Editing a minibinder against a Cytophagaceae DNA methyltransferase

The target was a methylated-DNA--[protein]-cysteine S-methyltransferase from Cytophagaceae, possibly just one domain of it. Enzymes of this family repair DNA by moving an alkyl group from a damaged base onto their own cysteine.

Target sequence: MFFYHSPIGFLQVGLSDKGLTSLQFVEQGGNDVLADELKGMQEEVVRNLDAYFEKPNWKWTCPVDFSTATSFQKKVWSALLEIPVGEVMSYQQIAELIEQPKAAQAVGNANAQNPVLLLVPCHRVIGSDGSLVGYRGELWRKEWLLKHEGYRGLSQQLNLF

Starting binder, 63 residues: SPFDWGSRAYAREMLHLRLKYRILKIRDRFRRIFGDDENDEILEILMRILEAIEERILDEFDQ

The predicted pose of the binder on its target:
Amino acid sequence: MFFYHSPIGFLQVGLSDKGLTSLQFVEQGGNDVLADELKGMQEEVVRNLDAYFEKPNWKWTCPVDFSTATSFQKKVWSALLEIPVGEVMSYQQIAELIEQPKAAQAVGNANAQNPVLLLVPCHRVIGSDGSLVGYRGELWRKEWLLKHEGYRGLSQQLNLF
Amino acid sequence: SPFDWGSRAYAREMLHLRLKYRILKIRDRFRRIFGDDENDEILEILMRILEAIEERILDEFDQ
């Protein structure tokens, strides 16, 4: 694993030979402990993080290792990947998207268990009332990420008419 | 079991999710502009058209 110093705190990065296993905010950085064969993937992840924090519409090129995810988690996290930068969905809307409209609470649980923040954009899921609800990286970071991505809240849709 | 990111089945599912995401966003924008209780018949027709288009695109992917 290795650490990345972002504008909003330290990220701890986990890797396997298949890709990112974790990307999570931590209180402090640490020493990198990474096999030499993973050094190329580390450089790719760093390039993607640098690009995202410079301009958030960057298309992520690093693979994610979901080998330990349940089938339901994979459905939810795949649905999150379809939410574009600058847009959001509610937990109920994600439940509708995966064709399980009664599963909004289970969607919330799967969203909270996302091991790879930023790339798998659980921060783009909010309450139906516009509240941020929760975030593994804390709510102030969720708000920062949404602002960084250009989300303007519930009123932005009116500008098209 | 490992998730197969490169399979044709996964690619089809991601296409389906992308199409459905856009259809749901159109529905929600319509409701915000025109209200939930009004224009329900117009919205229903629009949704049937969008869903028919979605089915056609998925059928072409399956070819």

The site included a helical stretch of the target from S71 to E82, another around Q93 to I98, and the loop between them, which held P84, E87 and M89. Target V64 and F66 lay at one edge, and the C-terminal region around L158 at another. The binder met this surface with its N-terminal loop and first helix. All structures and binding changes here are computational predictions, not experimental observations. Each step was made on the running best, initially the starting binder, and compared with it.

Step 1 was M14->I. Binder M14 had rested against target S78, L81 and E82. The variant was a poorer predicted binder and was dropped. Isoleucine only grazed target E82, probably because its short, branched side chain could not reach as far along the target helix as flexible methionine.

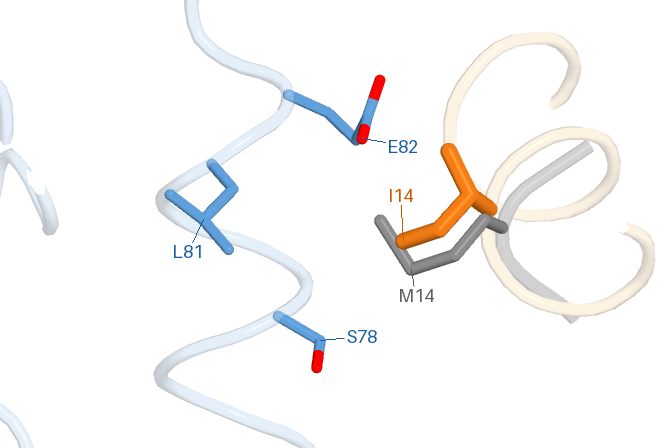
M14->I near target S78, L81 and E82, with the old side chain in gray, the new one in orange and target residues in blue. Only one of the repeated predictions is pictured each time, with dashes for its possible hydrogen bonds; some don't hold up in repeat predictions, and the text doesn't count them.

Step 2 combined F3->S and K20->Y. Binder F3 had leaned on target K74, while K20 had touched target L97 and formed a salt bridge with target E99. The pair was predicted to diminish binding sharply, and the complex could not be modelled reliably. Losing an aromatic contact, losing a charge pair or crowding in a tyrosine could each have mattered.

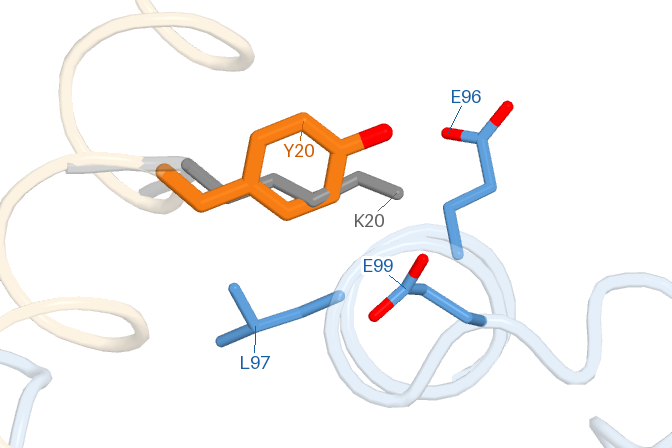
K20->Y with target E96, L97 and E99.

Step 3 made P2->N, F3->Y and R32->L. Of the old residues, only F3 had a consistent contact, with target K74. Predicted binding was essentially unchanged, so the starting binder stayed. Neither N2 nor Y3 held onto the target, L32 brushed target L158, and binder I26 gained target F161. The lost contact may have been minor, or offset by these gains.

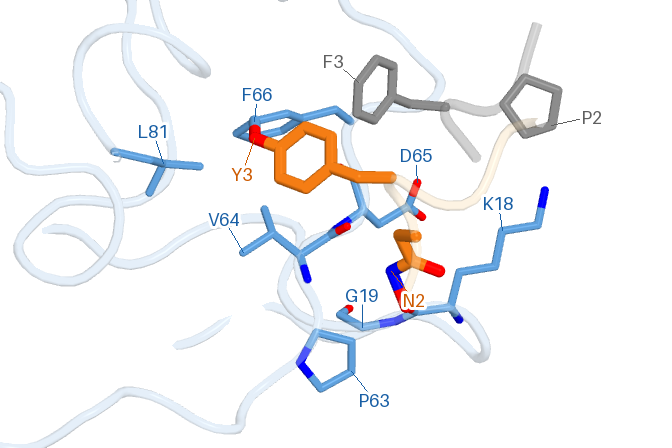
F3->Y and P2->N, with the old binder laid onto the new pose, near target P63, V64, D65, F66 and L81.

Step 4 brought together L17->A, D28->K and R29->E. Binder L17 had sat against target S78, A79 and L97, D28 had hydrogen-bonded to target Q93, and R29 had no regular partner. This was a far poorer predicted binder, with no trustworthy placement on the target. Alanine would remove most of the nonpolar bulk bridging the target helices, and lysine cannot accept a hydrogen bond as aspartate does. Either was a plausible cause.

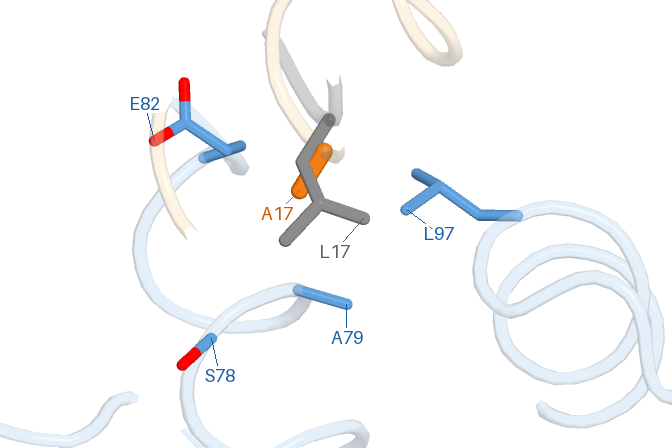
L17->A with target S78, A79, E82 and L97.

Step 5 paired S1->W with R32->F. Binder S1 had only skimmed target K74, and R32 had made no lasting contact. The edits were predicted to boost binding, and both entered the running best. W1 lay against target K74, K75 and S78, and its backbone hydrogen-bonded to target S71. At the other end of the interface, binder F32 and R29 met target L158. Lysines have long hydrocarbon stems that suit a broad indole ring, so added burial was a likely explanation, though this step could not divide the credit.

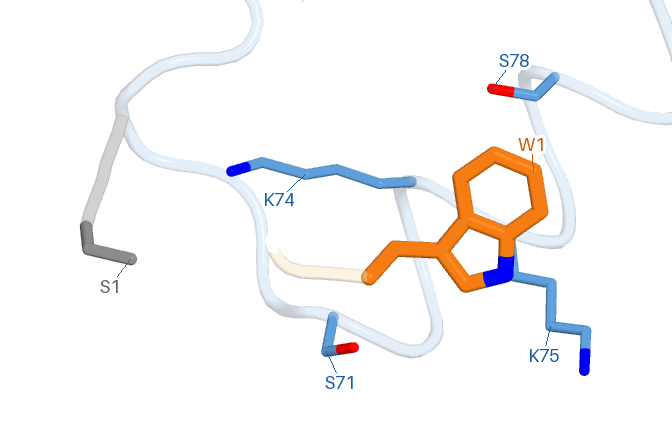
S1->W, with the old binder laid onto the new pose, beside target S71, K74, K75 and S78.

Step 6 was K20->N, replacing the lysine that touched target L97 and paired with target E99. The result was a poorer predicted binder, and lysine stayed. N20 hydrogen-bonded to the backbone of target L97, while binder H16, L17 and F3 gained target E99, I98 and F66, respectively. However, the salt bridge was gone, binder Y21 lost target I83 and L97, and binder K25 lost its bond to the target V88 backbone. In this background, the gains apparently did not cover the losses.

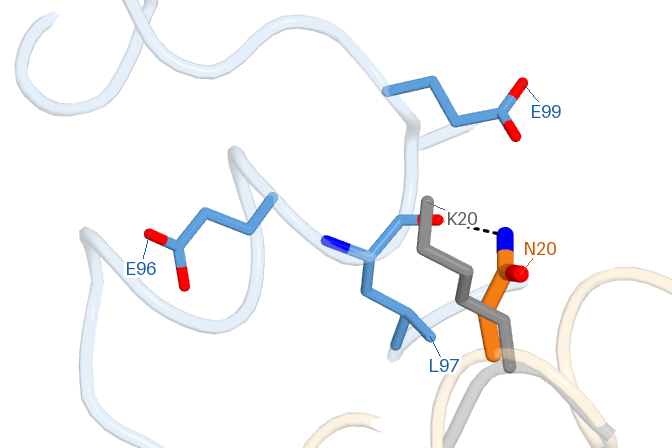
K20->N with target E96, L97 and E99.

Step 7 tried F30->Y, at a position with no persistent target contact. Predicted binding stayed about level, and the edit was not kept. Tyrosine also stayed clear of the target, so its hydroxyl presumably had nothing there to gain or disturb.

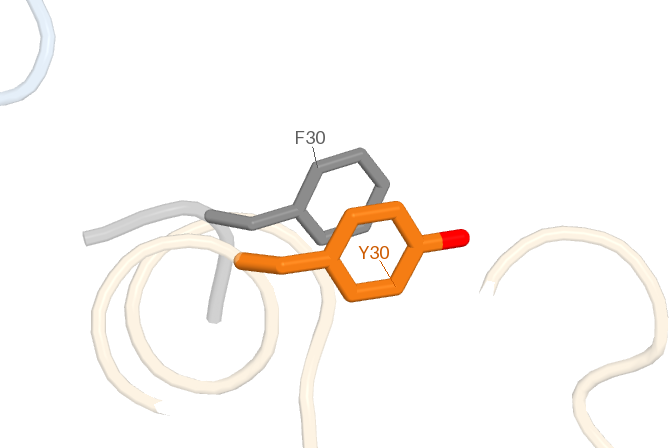
F30->Y, with no target residue close enough to be drawn.

Step 8 was D28->R, replacing the hydrogen-bond partner of target Q93. On its own, this edit was predicted to diminish binding greatly, and no dependable complex emerged. As with lysine in step 4, a long positive side chain had replaced a short negative one. The position seemed to need a compact hydrogen-bond acceptor, although size and charge were not separated.

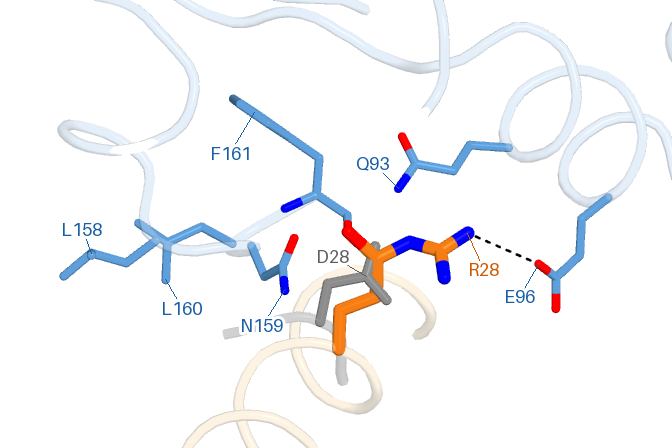
D28->R near target Q93, E96 and L158 to F161.

Step 9 combined Y21->H and L24->F. Binder Y21 had covered target I83, P84, M89 and L97 and hydrogen-bonded to target E87, while L24 had rested on target E96 and L97. The variant was a much poorer predicted binder, and its pose was too uncertain to read. Histidine may have been too small and polar for the tyrosine's patch, or phenylalanine too bulky beside it.

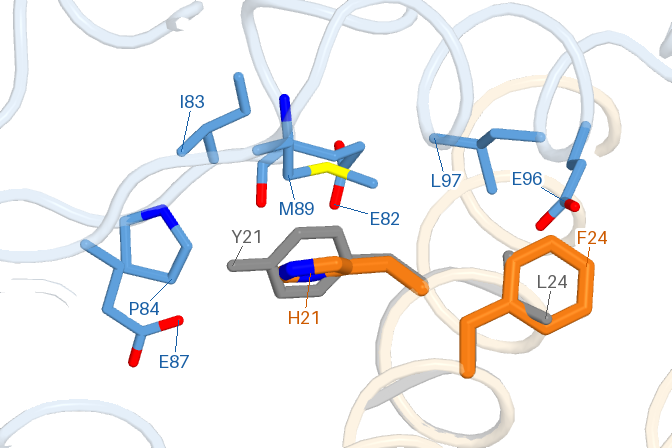
Y21->H and L24->F with target I83, P84, E87, M89, E96 and L97.

Step 10 made M14->H and F32->V. In the running best, M14 contacted target S78 and E82, and F32 contacted target L158. Together the edits were predicted to diminish binding. V32 still reached target L158, but H14 exchanged methionine's packing for a hydrogen bond to target E82. Binder F3 and L17 gained contacts, while L17 lost target A79, R18 lost its packing against target E82, and W1 lost its bond to target S71. Read with step 1, this suggested that methionine fitted position 14 better, though valine may have contributed.

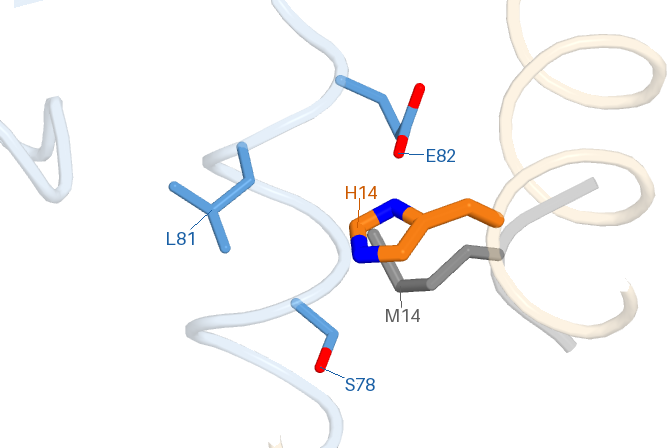
M14->H with target S78, L81 and E82.

Step 11 was A9->E with L17->I. Binder A9 had no stable contact, whereas L17 touched target S78, A79 and L97. A far poorer predicted binder resulted. E9 stayed off the target, and I17 kept target A79 and L97 but traded S78 for E82. Isoleucine branches nearer the backbone than leucine and may have seated the helix differently, but this modest contact change did not fully explain so large a drop.

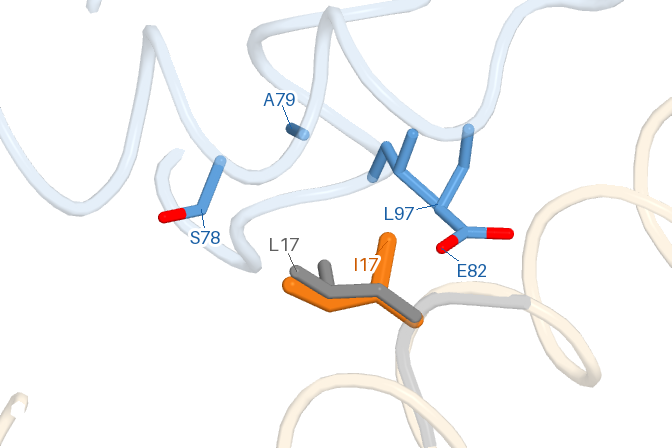
L17->I with target S78, A79, E82 and L97.

Step 12 joined W1->S to L17->I. Binder W1 had engaged target S71, K74, K75 and S78, next to the contacts of L17 with target S78, A79 and L97. This pair was predicted to diminish binding severely. Serine kept none of the tryptophan's contacts, and I17 shifted as before. Binder P2 reached target L119 and F3 reached target F66 and L81, evidently without compensating. The shared isoleucine drew suspicion, but the missing indole could also have been costly.

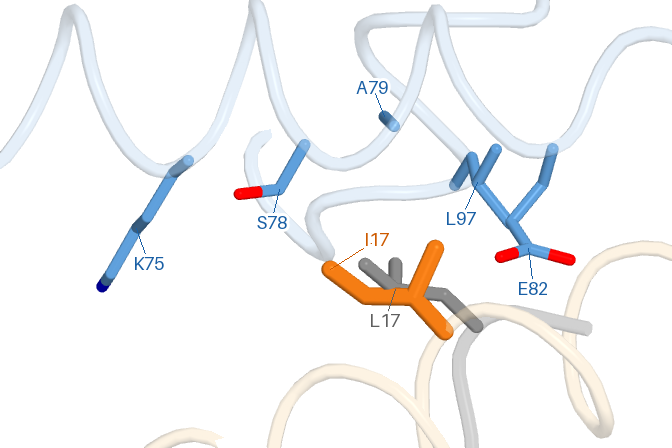
L17->I with target K75, S78, A79, E82 and L97.

Step 13 made K20->N, L24->I and E54->K. Binder K20 had contacted target L97 and E99, L24 had touched target E96 and L97, and E54, in the second helix, had no fixed partner. This was a better predicted binder and became the running best. N20 nestled against target L97 and hydrogen-bonded to its backbone and to target E99. I24 extended its contacts to target M89 and Q93, and K54 formed a salt bridge with target E99. Binder H16 and L17 again gained target E99 and I98, while W1 lost its bond to target S71 and Y21 lost target I83.

Since K20->N alone had lowered predicted binding, its companions evidently mattered. K54 may have replaced the charge pair that K20 gave up, and I24 may have filled its space better, but neither was tested singly.

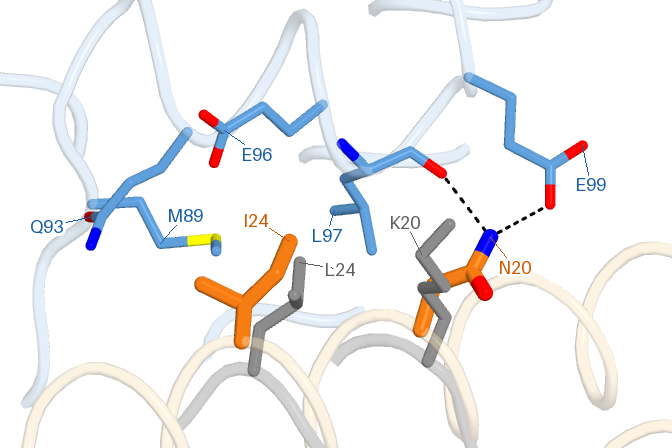
L24->I and K20->N with target M89, Q93, E96, L97 and E99.

Step 14 combined R18->L, R29->S and F32->W. Binder R18 had lain along target E82 in a salt bridge, R29 had grazed target Q157 and L158, and F32 had touched L158. The set was predicted to diminish binding heavily. L18 scarcely reached target E82, S29 lost contact, and W32 met target L158 and N159. Binder W1 gained target F66, but M14 lost target S78 and L17 lost target I98. The missing salt bridge was a likely contributor.

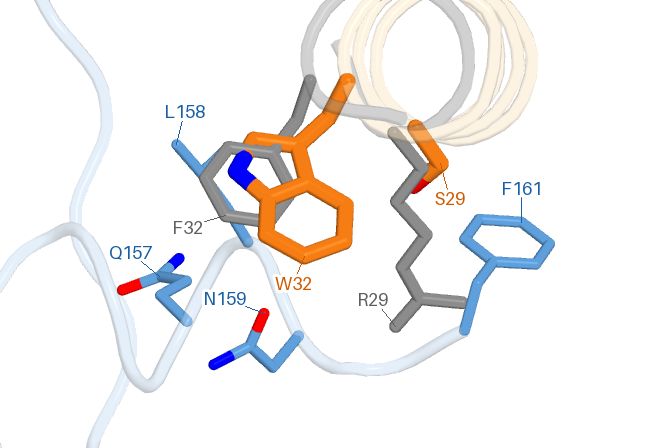
F32->W and R29->S with target Q157, L158, N159 and F161.

Step 15 paired W5->Y with R18->E. By then binder W5 rested on target P63, and R18 still paired with target E82. The outcome was a far poorer predicted binder. Y5 made no regular contact, and E18 put a negative charge next to target E82. Binder W1 gained target F66 and L81, but M14 lost its contacts and K25 its bond to target V88. Repulsion between the carboxylates probably loosened this part of the interface.

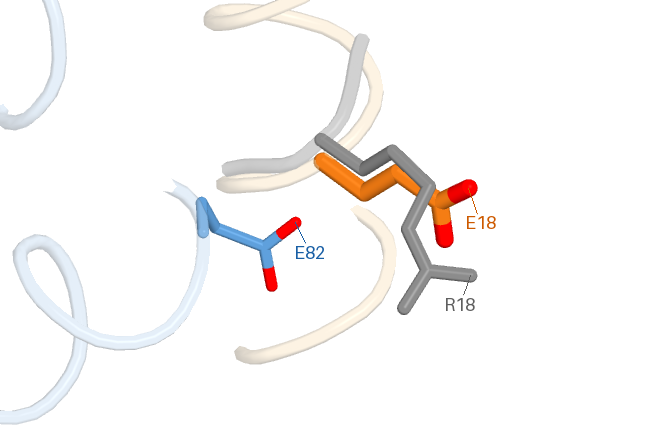
R18->E beside target E82.

Step 16 was W5->P, replacing the tryptophan that touched target P63. The edit was predicted to boost binding and was carried forward. Proline itself had no lasting target contact, but binder W1 regained its backbone hydrogen bond to target S71. Proline restricts backbone motion and may have helped position the N-terminal loop, a benefit that tyrosine would not offer.

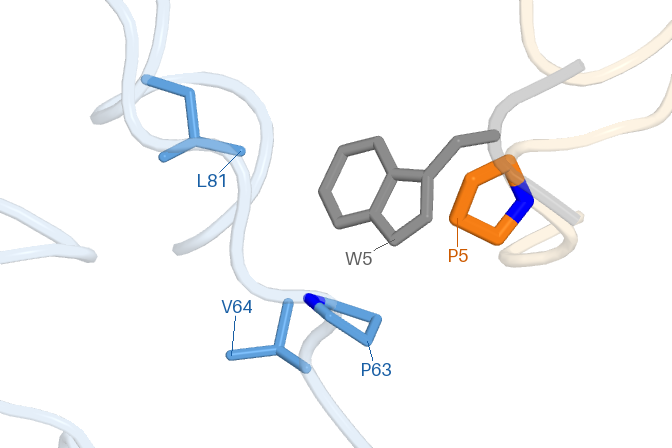
W5->P near target P63, V64 and L81.

Step 17 tried F32->L, where phenylalanine touched target L158. Predicted binding hardly moved, and F32 stayed. Leucine did not maintain the contact, which implied that it was worth little and that W1 had probably supplied most of the gain in step 5.

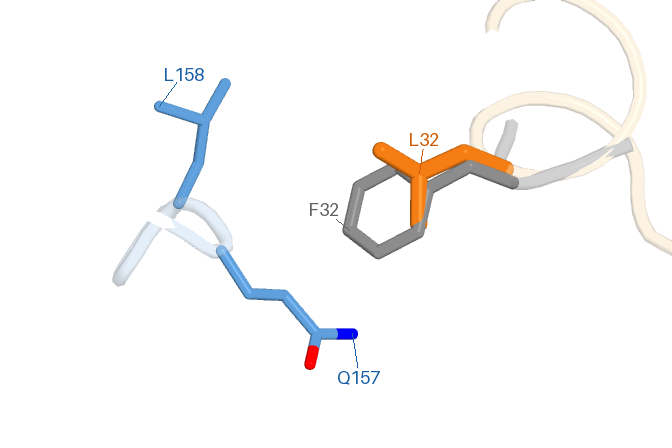
F32->L near target Q157 and L158.

Step 18 made R18->D, F32->L and I33->F. The old residues had contacted target E82, L158 and L160, respectively. These edits gave a much poorer predicted binder. D18 placed like charge beside target E82, L32 touched target L158, and F33 only brushed target F161. Binder M14 lost target E82, Y21 gained target L97, and K25 swapped its bond to target V88 for a salt bridge with target E87. As F32->L alone had been neutral, the charge reversal was the main suspect, with F33 a possible contributor.

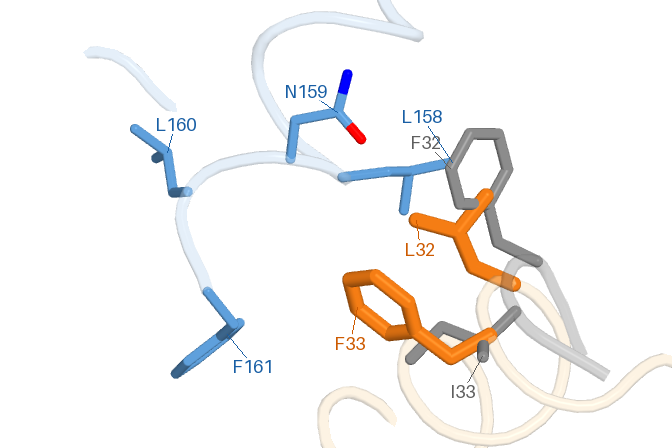
F32->L and I33->F with target L158, N159, L160 and F161.

Step 19 combined Y10->R and L17->W. Binder Y10 had hydrogen-bonded to target S78, and L17 had fitted against target S78, A79, L97 and I98. The pair was predicted to diminish binding by a wide margin. R10 did not engage the target. W17 kept the leucine's partners, added target K75 and hydrogen-bonded to target S78, but binder W1 lost target S71 and K75. The larger ring may have displaced W1, and the lost tyrosine bond may have added to the cost.

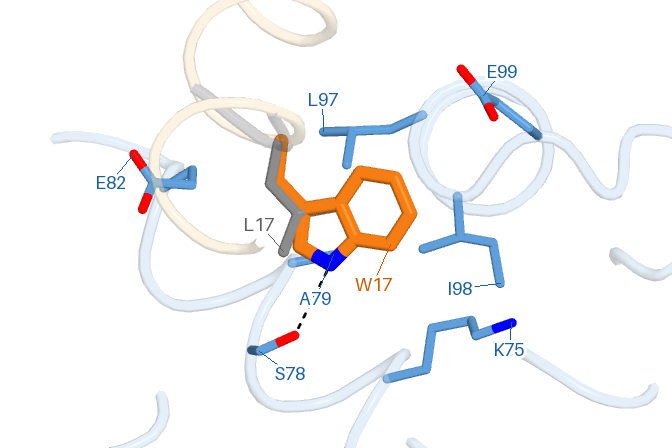
L17->W with target K75, S78, A79, E82, L97, I98 and E99.

The best design overall came from step 16 and carried S1->W, W5->P, K20->N, L24->I, R32->F and E54->K. It was a far better predicted binder than the start, with a confidently modelled interface.

Final binder: WPFDPGSRAYAREMLHLRLNYRIIKIRDRFRFIFGDDENDEILEILMRILEAIKERILDEFDQ

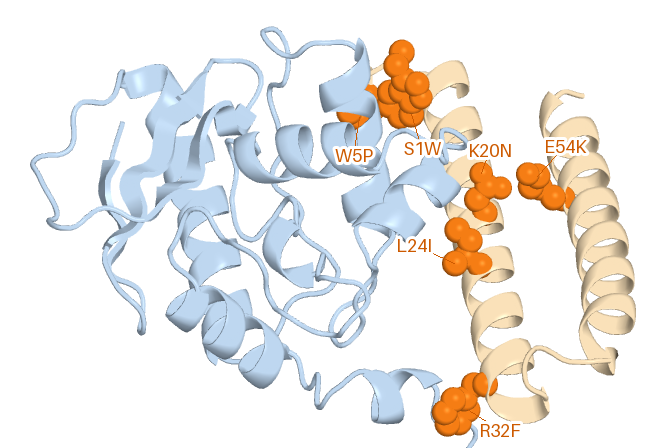
The whole final complex, with the target in pale blue, the binder in pale orange and side chains that differ from the start as orange spheres.

For this target, the predictions favored a binder helix with closely fitted nonpolar side chains: methionine at 14 against target S78 and E82, leucine at 17 between the target helices, tyrosine at 21 over target P84 and M89 with a bond to E87, and an aliphatic residue at 24 near target L97. Around these they favored arginine at 18 for target E82, aspartate at 28 for target Q93, and a lysine paired with target E99. Asparagine at 20 was favored only alongside I24 and K54. In the N-terminal loop, they favored tryptophan at 1 against target K74 and K75, and proline at 5. Positions 30 and 32 appeared more tolerant.

The predictions argued against acids at 18, long positive side chains at 28, and smaller, beta-branched or bulkier replacements at 17, although the edits at 17 and 18 were never tested alone. Extra contacts did not reliably improve predicted binding when neighbouring residues lost theirs.